The target is an XRE family transcriptional regulator from Bifidobacterium.

Target sequence: MTYENPVKDITTERIAELLKQRSITQMQYAEVLNVSQPVVSDKLAGKIVFTSKDIKKTAISLGVTTDYLFGLTDDANVIGKESYL

Starting nanobody, numbered sequentially along its chain: QVQLQESGGGLVQPGGSLRLSCAASGSGWTILFTGWYRQAPGKQREQVATITIFGYINYADSVKGRFTISRDNAKNTVYLQMNSLKPEDTAVYYCNAILTNLGDIIYDSWGQGTQVTVSS

Predicted complex (target, then binder):
Amino acid sequence: MTYENPVKDITTERIAELLKQRSITQMQYAEVLNVSQPVVSDKLAGKIVFTSKDIKKTAISLGVTTDYLFGLTDDANVIGKESYL
Amino acid sequence: QVQLQESGGGLVQPGGSLRLSCAASGSGWTILFTGWYRQAPGKQREQVATITIFGYINYADSVKGRFTISRDNAKNTVYLQMNSLKPEDTAVYYCNAILTNLGDIIYDSWGQGTQVTVSS
């Protein structure tokens, strides 16, 4: 078994890109997750996992679906119109 | 515990305006998502306008251009400015918030509702 580089998780990649695109600092995101900024840095580096609660808070605060964060869809946006009927 | 209190409802003529407020009381929590829902007699509760902690806003198609959601982080209060009101907007308006605390628990909290009546 050969292991040269760990494959970066799609959930981590999508979270990092959303924070960057939306100019959200790691300090601001740490407040949402109720962790320190170094812990956010470690999560984004793939050193520790995002918990299920982290994923829920992330989806809620960024206005995206958990399916998007898990890579089950390419649509980042919450489908608001369908929720109203 | 967190209490949500709506205010600003009332009776108004068509074309008029109202401003709803929802104040959250208590300490030790963070509002991740908040907004307004409404329910008219005999109908299902529907989402009207929502805003997340990072400022992402969603409106029902029926209110776009007429209603504006905003928040004051310092007062922990969310507002719904309702302009060009129509009889179809008549409903009980409920404040909703999804919150988290230091214990990392996520709460879904609702206010008691405030009546909005648009009638000539």

All structures and effects on binding are computed predictions, presumably reasonable but not measured.

Q: The first step mutates the binder's CDR3: T to I at position 100 and N to L at 101. T100 rests against target K57, while N101 has no steady contact. Is this variant expected to bind worse than the starting design?

A: No, it is predicted to bind about as well, so the starting design remains the current lead. I100 still meets K57 and L101 finds no partner, so the added hydrophobic surface probably buries little. Binder L102 loses its backbone hydrogen bond to target N34.

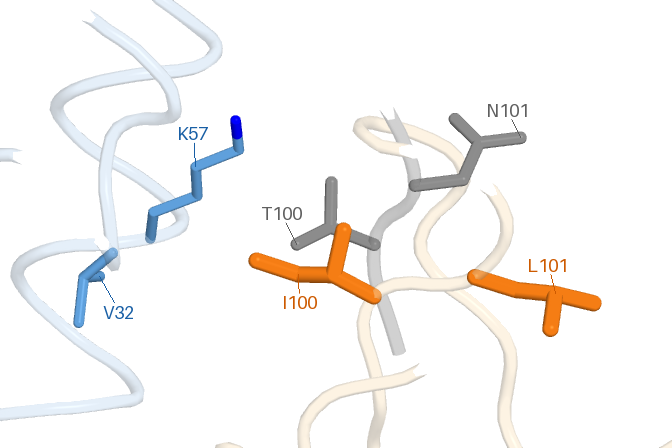
T to I at 100 and N to L at 101, with old side chains gray, new ones orange, and target V32 and K57 blue. Each close-up shows one of several predicted models, with close polar atoms joined by dashes; some don't hold up in repeat predictions, and the text doesn't count them.

Q: In CDR2, binder F54 nestles among target I24, Q28, V32, S61 and L62, while N58 makes no lasting contact. Would one anticipate weaker predicted binding from F to W at 54 with N to F at 58?

A: No, comparable binding is expected, and neither mutation is kept. W54 trades target Q28 for L19 and Y29, and F58 grazes V78. This largely hydrophobic pocket seems to accept a larger ring without rewarding it.

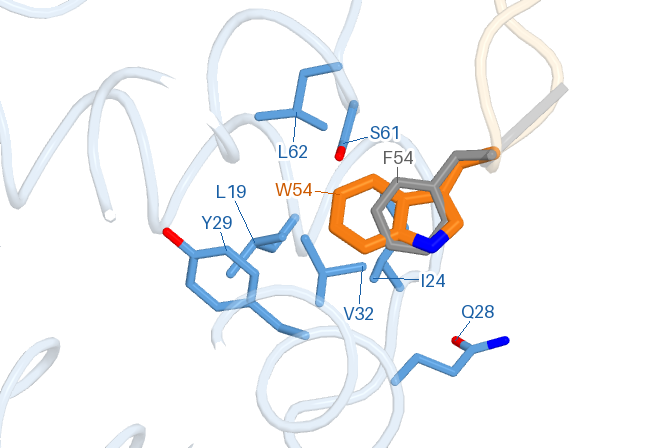
F to W at 54, with target L19, I24, Y29, V32 and L62.

Q: Binder I106 lies against target K56, and N58 is unengaged. Does N to Q at 58 with I to L at 106 make a weaker or stronger predicted partner?

A: Neither, by prediction, so the current lead stands. L106 keeps the K56 contact, as suits a similar side chain. Q58 only brushes target G63, N77, V78 and I79, perhaps too lightly to matter, and binder T100 leaves target K57.

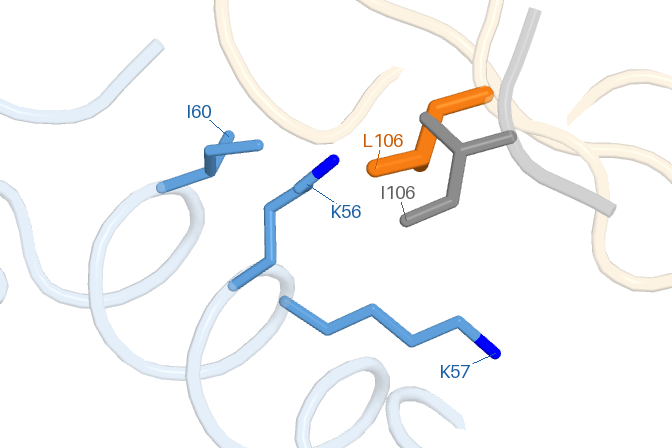
I to L at 106, with target K56, K57 and I60.

Q: Which way does computed affinity shift with F to L at 54, the pocket residue, and L to A at 102, whose backbone bonds to target N34?

A: Predicted affinity is about unchanged, and the pair is set aside. L54 retains the pocket contacts except Q28, A102 only skims N34, and binder Y56 gains target G63. The pocket apparently can do without an aromatic ring if its occupant is hydrophobic.

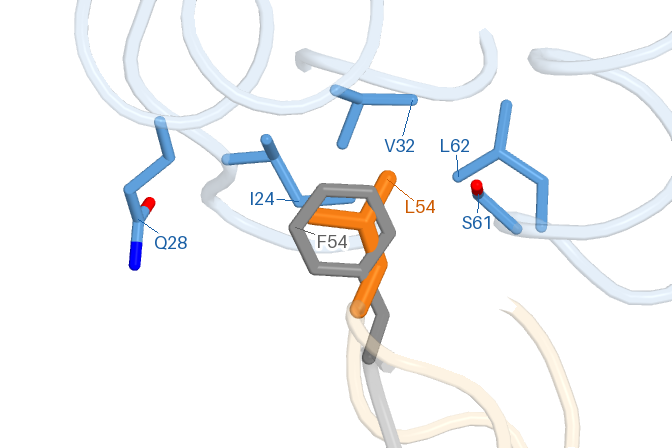
F to L at 54, with target I24, Q28, V32, S61 and L62.

Q: Binder I53 touches target V32 and S61, and Y56 leans on target R22. Is the variant with I to D at 53 and Y to R at 56 expected to bind worse than the current lead?

A: Yes, it is predicted to bind worse and is dropped. D53 keeps S61 but loses V32. R56 hydrogen-bonds to target N77 and the G63 backbone, yet brings its positive charge near R22. Repulsion and lost hydrophobic contact may outweigh the new bonds.

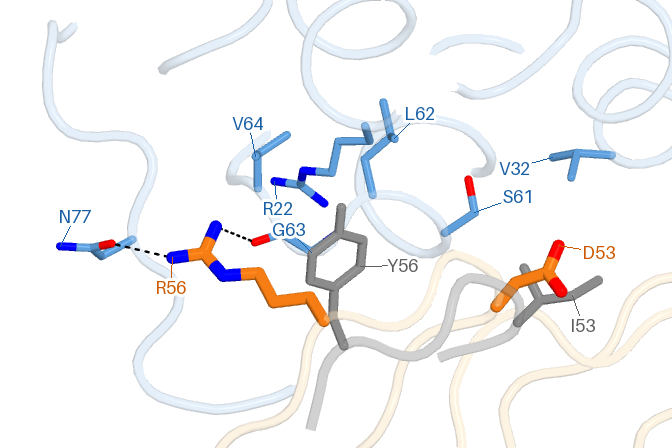
I to D at 53 and Y to R at 56, with target R22, V32, S61, G63 and N77.

Q: In CDR1, binder L32 sits against target K57 and I60, while I53 in CDR2 meets V32 and S61. Would one anticipate weaker modelled binding from L to E at 32 with I to L at 53?

A: Yes, binding is predicted to be far weaker, so the current lead stays. No reliable placement of the binder emerges, leaving no contacts to read. A charge beside hydrophobic I60 is a plausible cause, though the mutation at 53 may contribute.

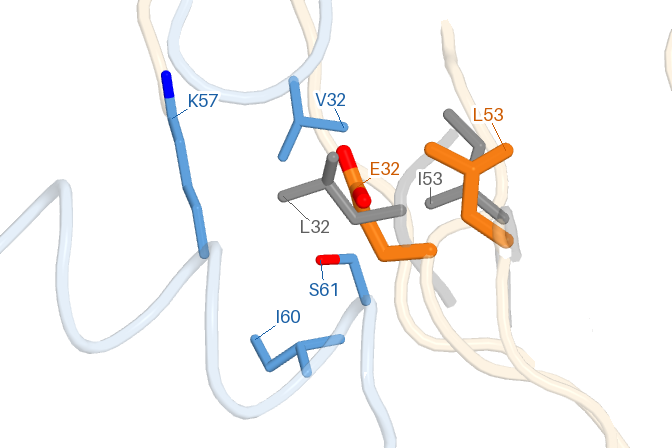
L to E at 32 and I to L at 53, with target V32, K57, I60 and S61.

Q: Is the binder predicted to be a weaker or stronger partner with F to N at 54, in the pocket, and L to N at 102, beside target N34?

A: Much weaker, the prediction says, and both mutations are discarded. The bound arrangement is too uncertain to interpret. Since leucine at 54 and alanine at 102 are tolerated, a small polar amide in the greasy pocket is the likelier culprit.

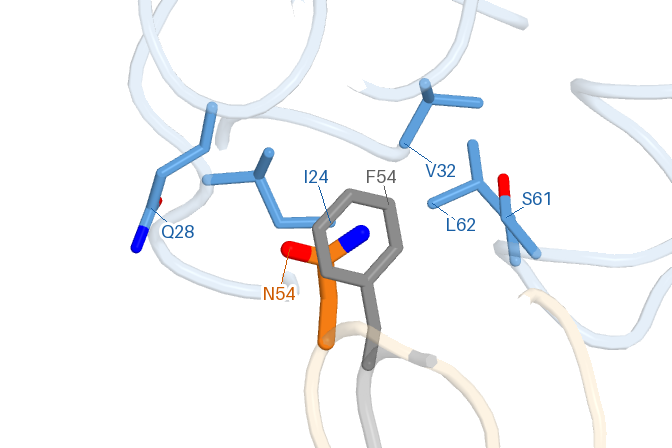
F to N at 54, with target I24, V32, S61 and L62.

Q: How does predicted affinity shift with F to Y at pocket position 54, together with Y to H at 59, which has no steady target contact?

A: Downward; modelled affinity drops, and the current lead holds. Y54 keeps the pocket contacts except Q28, H59 stays unengaged, and binder L32 gains target V32. The contacts explain little, though burying the tyrosine hydroxyl could be costly.

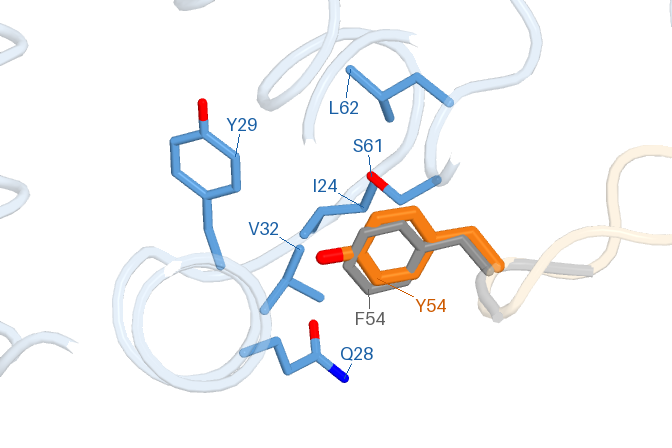
F to Y at 54, with target I24, Q28, Y29, V32 and L62.

Q: Neither N58 nor L99 of the binder touches the target steadily. Is the variant with N to Q at 58 and L to Y at 99 expected to bind worse than the current lead?

A: No, it is predicted to bind better and becomes the current lead. The binder shifts, and Q58 hydrogen-bonds to the target's G63 backbone and rests on I79. Binder Q47 also reaches I79, G103 bonds through its backbone to target K57, and D104 gains a salt bridge to target K53. Binder L32 and T100 ease off K57.

Y99 has no steady contact, yet Q58 brings no gain when paired with L106. Tyrosine may therefore help indirectly, favoring a position in which the longer glutamine can engage, but neither mutation earns sole credit.

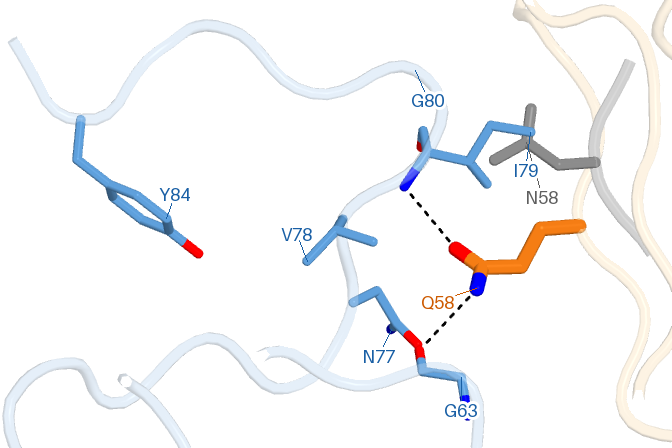
N to Q at 58, with target G63, N77, V78 and I79.

Q: Binder F33 contacts target I60, and I53 contacts V32 and S61. Would one anticipate weaker predicted binding from F to L at 33 with I to N at 53?

A: Yes, a large loss is expected, and neither is kept. L33 still meets I60, while N53 hydrogen-bonds to S61 but abandons V32. Despite some new contacts elsewhere, binder F54 loses target L62 and Q58 loses its bond to G63. A loosened CDR2 grip may be responsible.

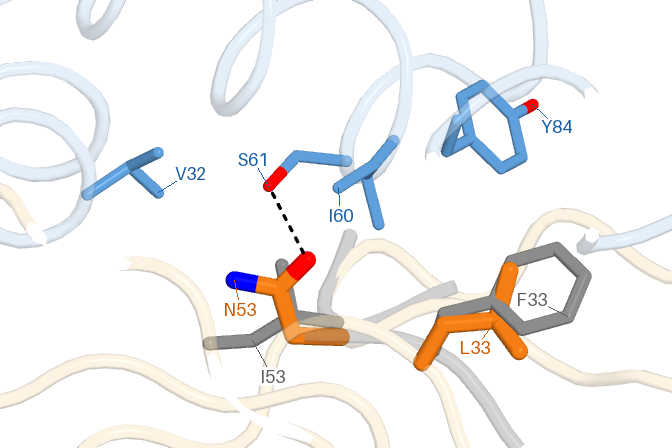
F to L at 33 and I to N at 53, with target V32, I60 and S61.

Q: Binder I98 touches target I60, and the backbone of binder G103 bonds to target K57. Does I to L at 98 with G to T at 103 give a weaker or stronger predicted partner?

A: Apparently neither; computed affinity is similar, and the pair is not adopted. L98 keeps I60, while T103 loses the K57 bond and brushes K53. Binder Q58 loses its G63 bond and D104 its K53 salt bridge, perhaps balanced by binder L32 and Y56 reaching target K57 and G63.

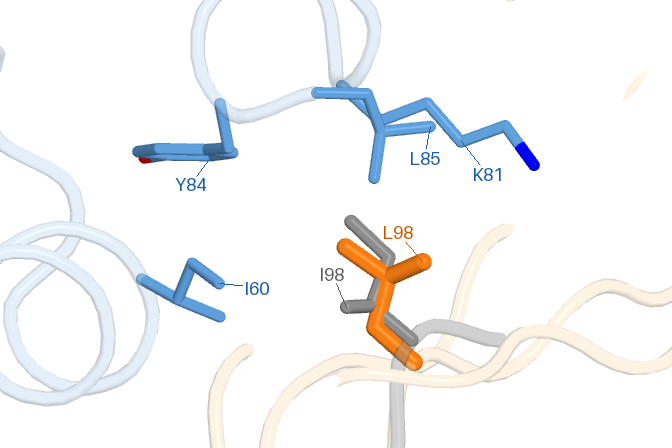
I to L at 98, with target I60, K81, Y84 and L85.

Q: Binder F54 fills the pocket, and T100 only grazes target K57. Which way does predicted affinity move with F to Q at 54 and T to M at 100?

A: Sharply downward, as modelled, so the current lead is unchanged. Q54 loses target Q28 and V32, and the hydrogen bonds from binder Q58 and G103 disappear. M100 settles against K57 and binder D108 pairs with target K81, but these gains apparently cannot offset a polar pocket residue.

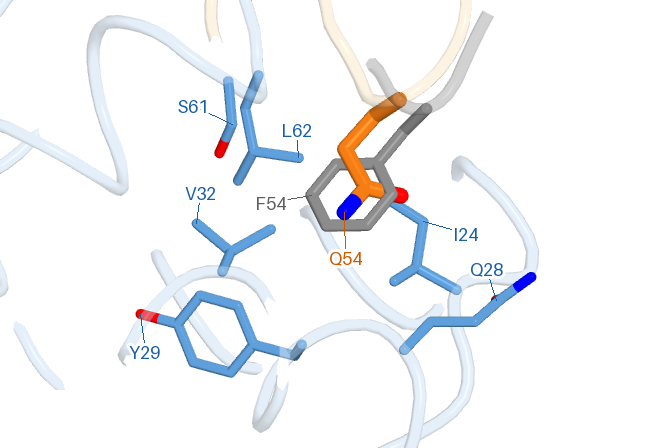
F to Q at 54, with target I24, Q28, V32, S61 and L62.

Q: Binder L32 rests on target I60, and D104 forms salt bridges with target K53 and K57. Is the variant with L to H at 32 and D to L at 104 expected to bind worse than the current lead?

A: Yes, far worse by prediction, and both are dropped. H32 touches target V32 and I60 and hydrogen-bonds to S61, while L104 offers only a backbone bond to K53. Losing the charge pairing probably hurts, although histidine may also suit its hydrophobic neighbors poorly.

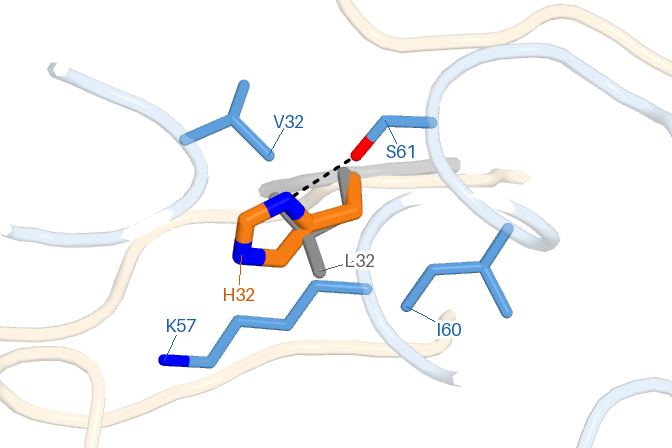
L to H at 32, with target V32, K57, I60 and S61.

Q: Would one anticipate weaker computed binding from F to D at 54, in the pocket, with Q to K at 58, which engages target G63 and I79?

A: Yes, binding is expected to be much weaker, and the current lead stays. The binder has no dependable modelled position. Burying a carboxylate among hydrophobic residues is likely expensive, and the lysine's share cannot be separated.

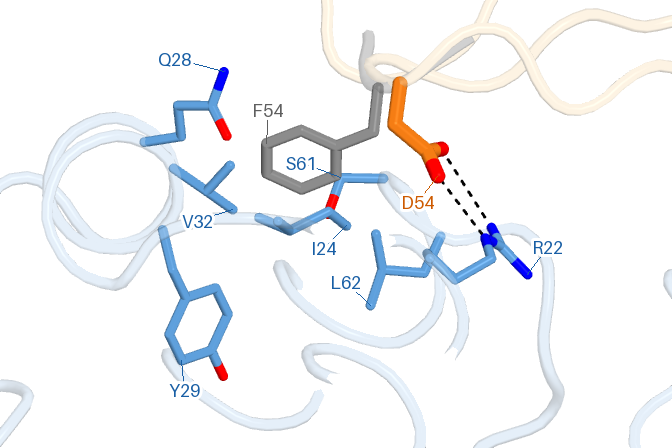
F to D at 54, with target R22, I24, V32 and L62.

Q: Binder T30 has no steady contact, and T100 lightly touches target K57. Does T to K at both 30 and 100 make a weaker or stronger predicted partner?

A: Stronger, by prediction, and this becomes the current lead. K30 forms a salt bridge with target E31, while K100 lies against V32 and hydrogen-bonds to the E31 and V32 backbones. Binder I98 gains target L85 and D104 gains N34, though L102 and G103 lose their backbone bonds. Long, positive side chains seem to suit this acidic helix end, but neither lysine is tested alone.

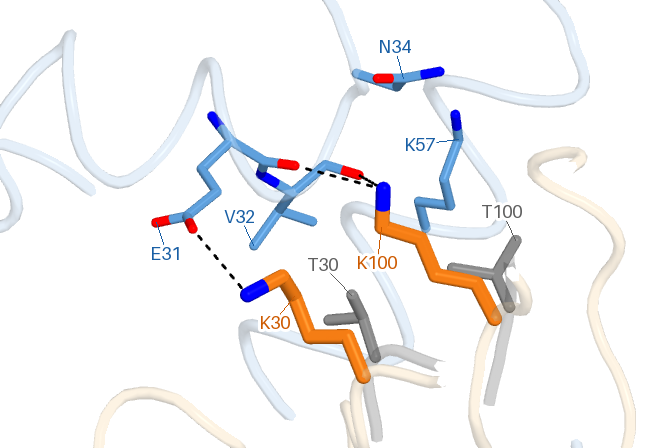
T to K at 30 and 100, with target E31, V32, N34 and K57.

Q: Binder L32 now touches target V32 and I60, and F33 touches I60, V78 and L85. How does predicted affinity shift with L to F at 32 and F to W at 33?

A: Downward; affinity is expected to fall, so neither is kept. F32 adds target K57, but W33 retains only I60. Binder I53 loses target V32, and K100 loses its bond to that residue's backbone. The bulkier rings may push their neighbors out of place.

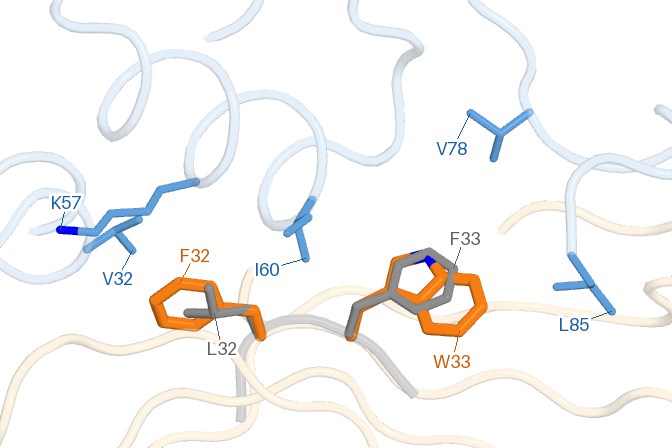
L to F at 32 and F to W at 33, with target V32, K57, I60, V78 and L85.

The best design overall carries T to K at 30, N to Q at 58, L to Y at 99 and T to K at 100. It is predicted to bind far better than the start, with moderate confidence in the modelled interface.

Final sequence: QVQLQESGGGLVQPGGSLRLSCAASGSGWKILFTGWYRQAPGKQREQVATITIFGYIQYADSVKGRFTISRDNAKNTVYLQMNSLKPEDTAVYYCNAIYKNLGDIIYDSWGQGTQVTVSS

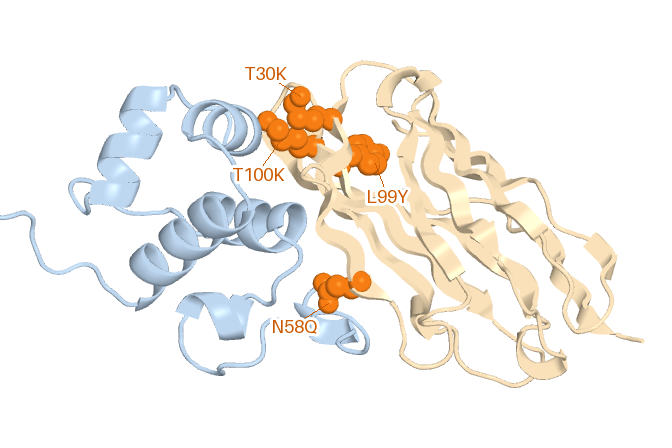
The final complex, with the target pale blue, the binder pale orange and the mutated side chains as orange spheres.

The predictions favor a hydrophobic center with polar contacts around it, though paired mutations make each assignment an inference. Binder position 54 wants phenylalanine, or comparably leucine or tryptophan, in the pocket formed by target I24, V32 and L62. Binder L32, F33, I53 and I98 cover the surface around target V32 and I60. At the edges, the favored residues are aspartate at 104 facing target K57, lysines at 30 and 100 near target E31, and glutamine at 58, accompanied by Y99, reaching the target backbone at G63 and V78.

The predictions disfavor polar or charged residues at 32, 53 and 54, including tyrosine at 54. They also argue against enlarging 32 and 33 together, placing a positive charge beside target R22, and removing the acid at 104.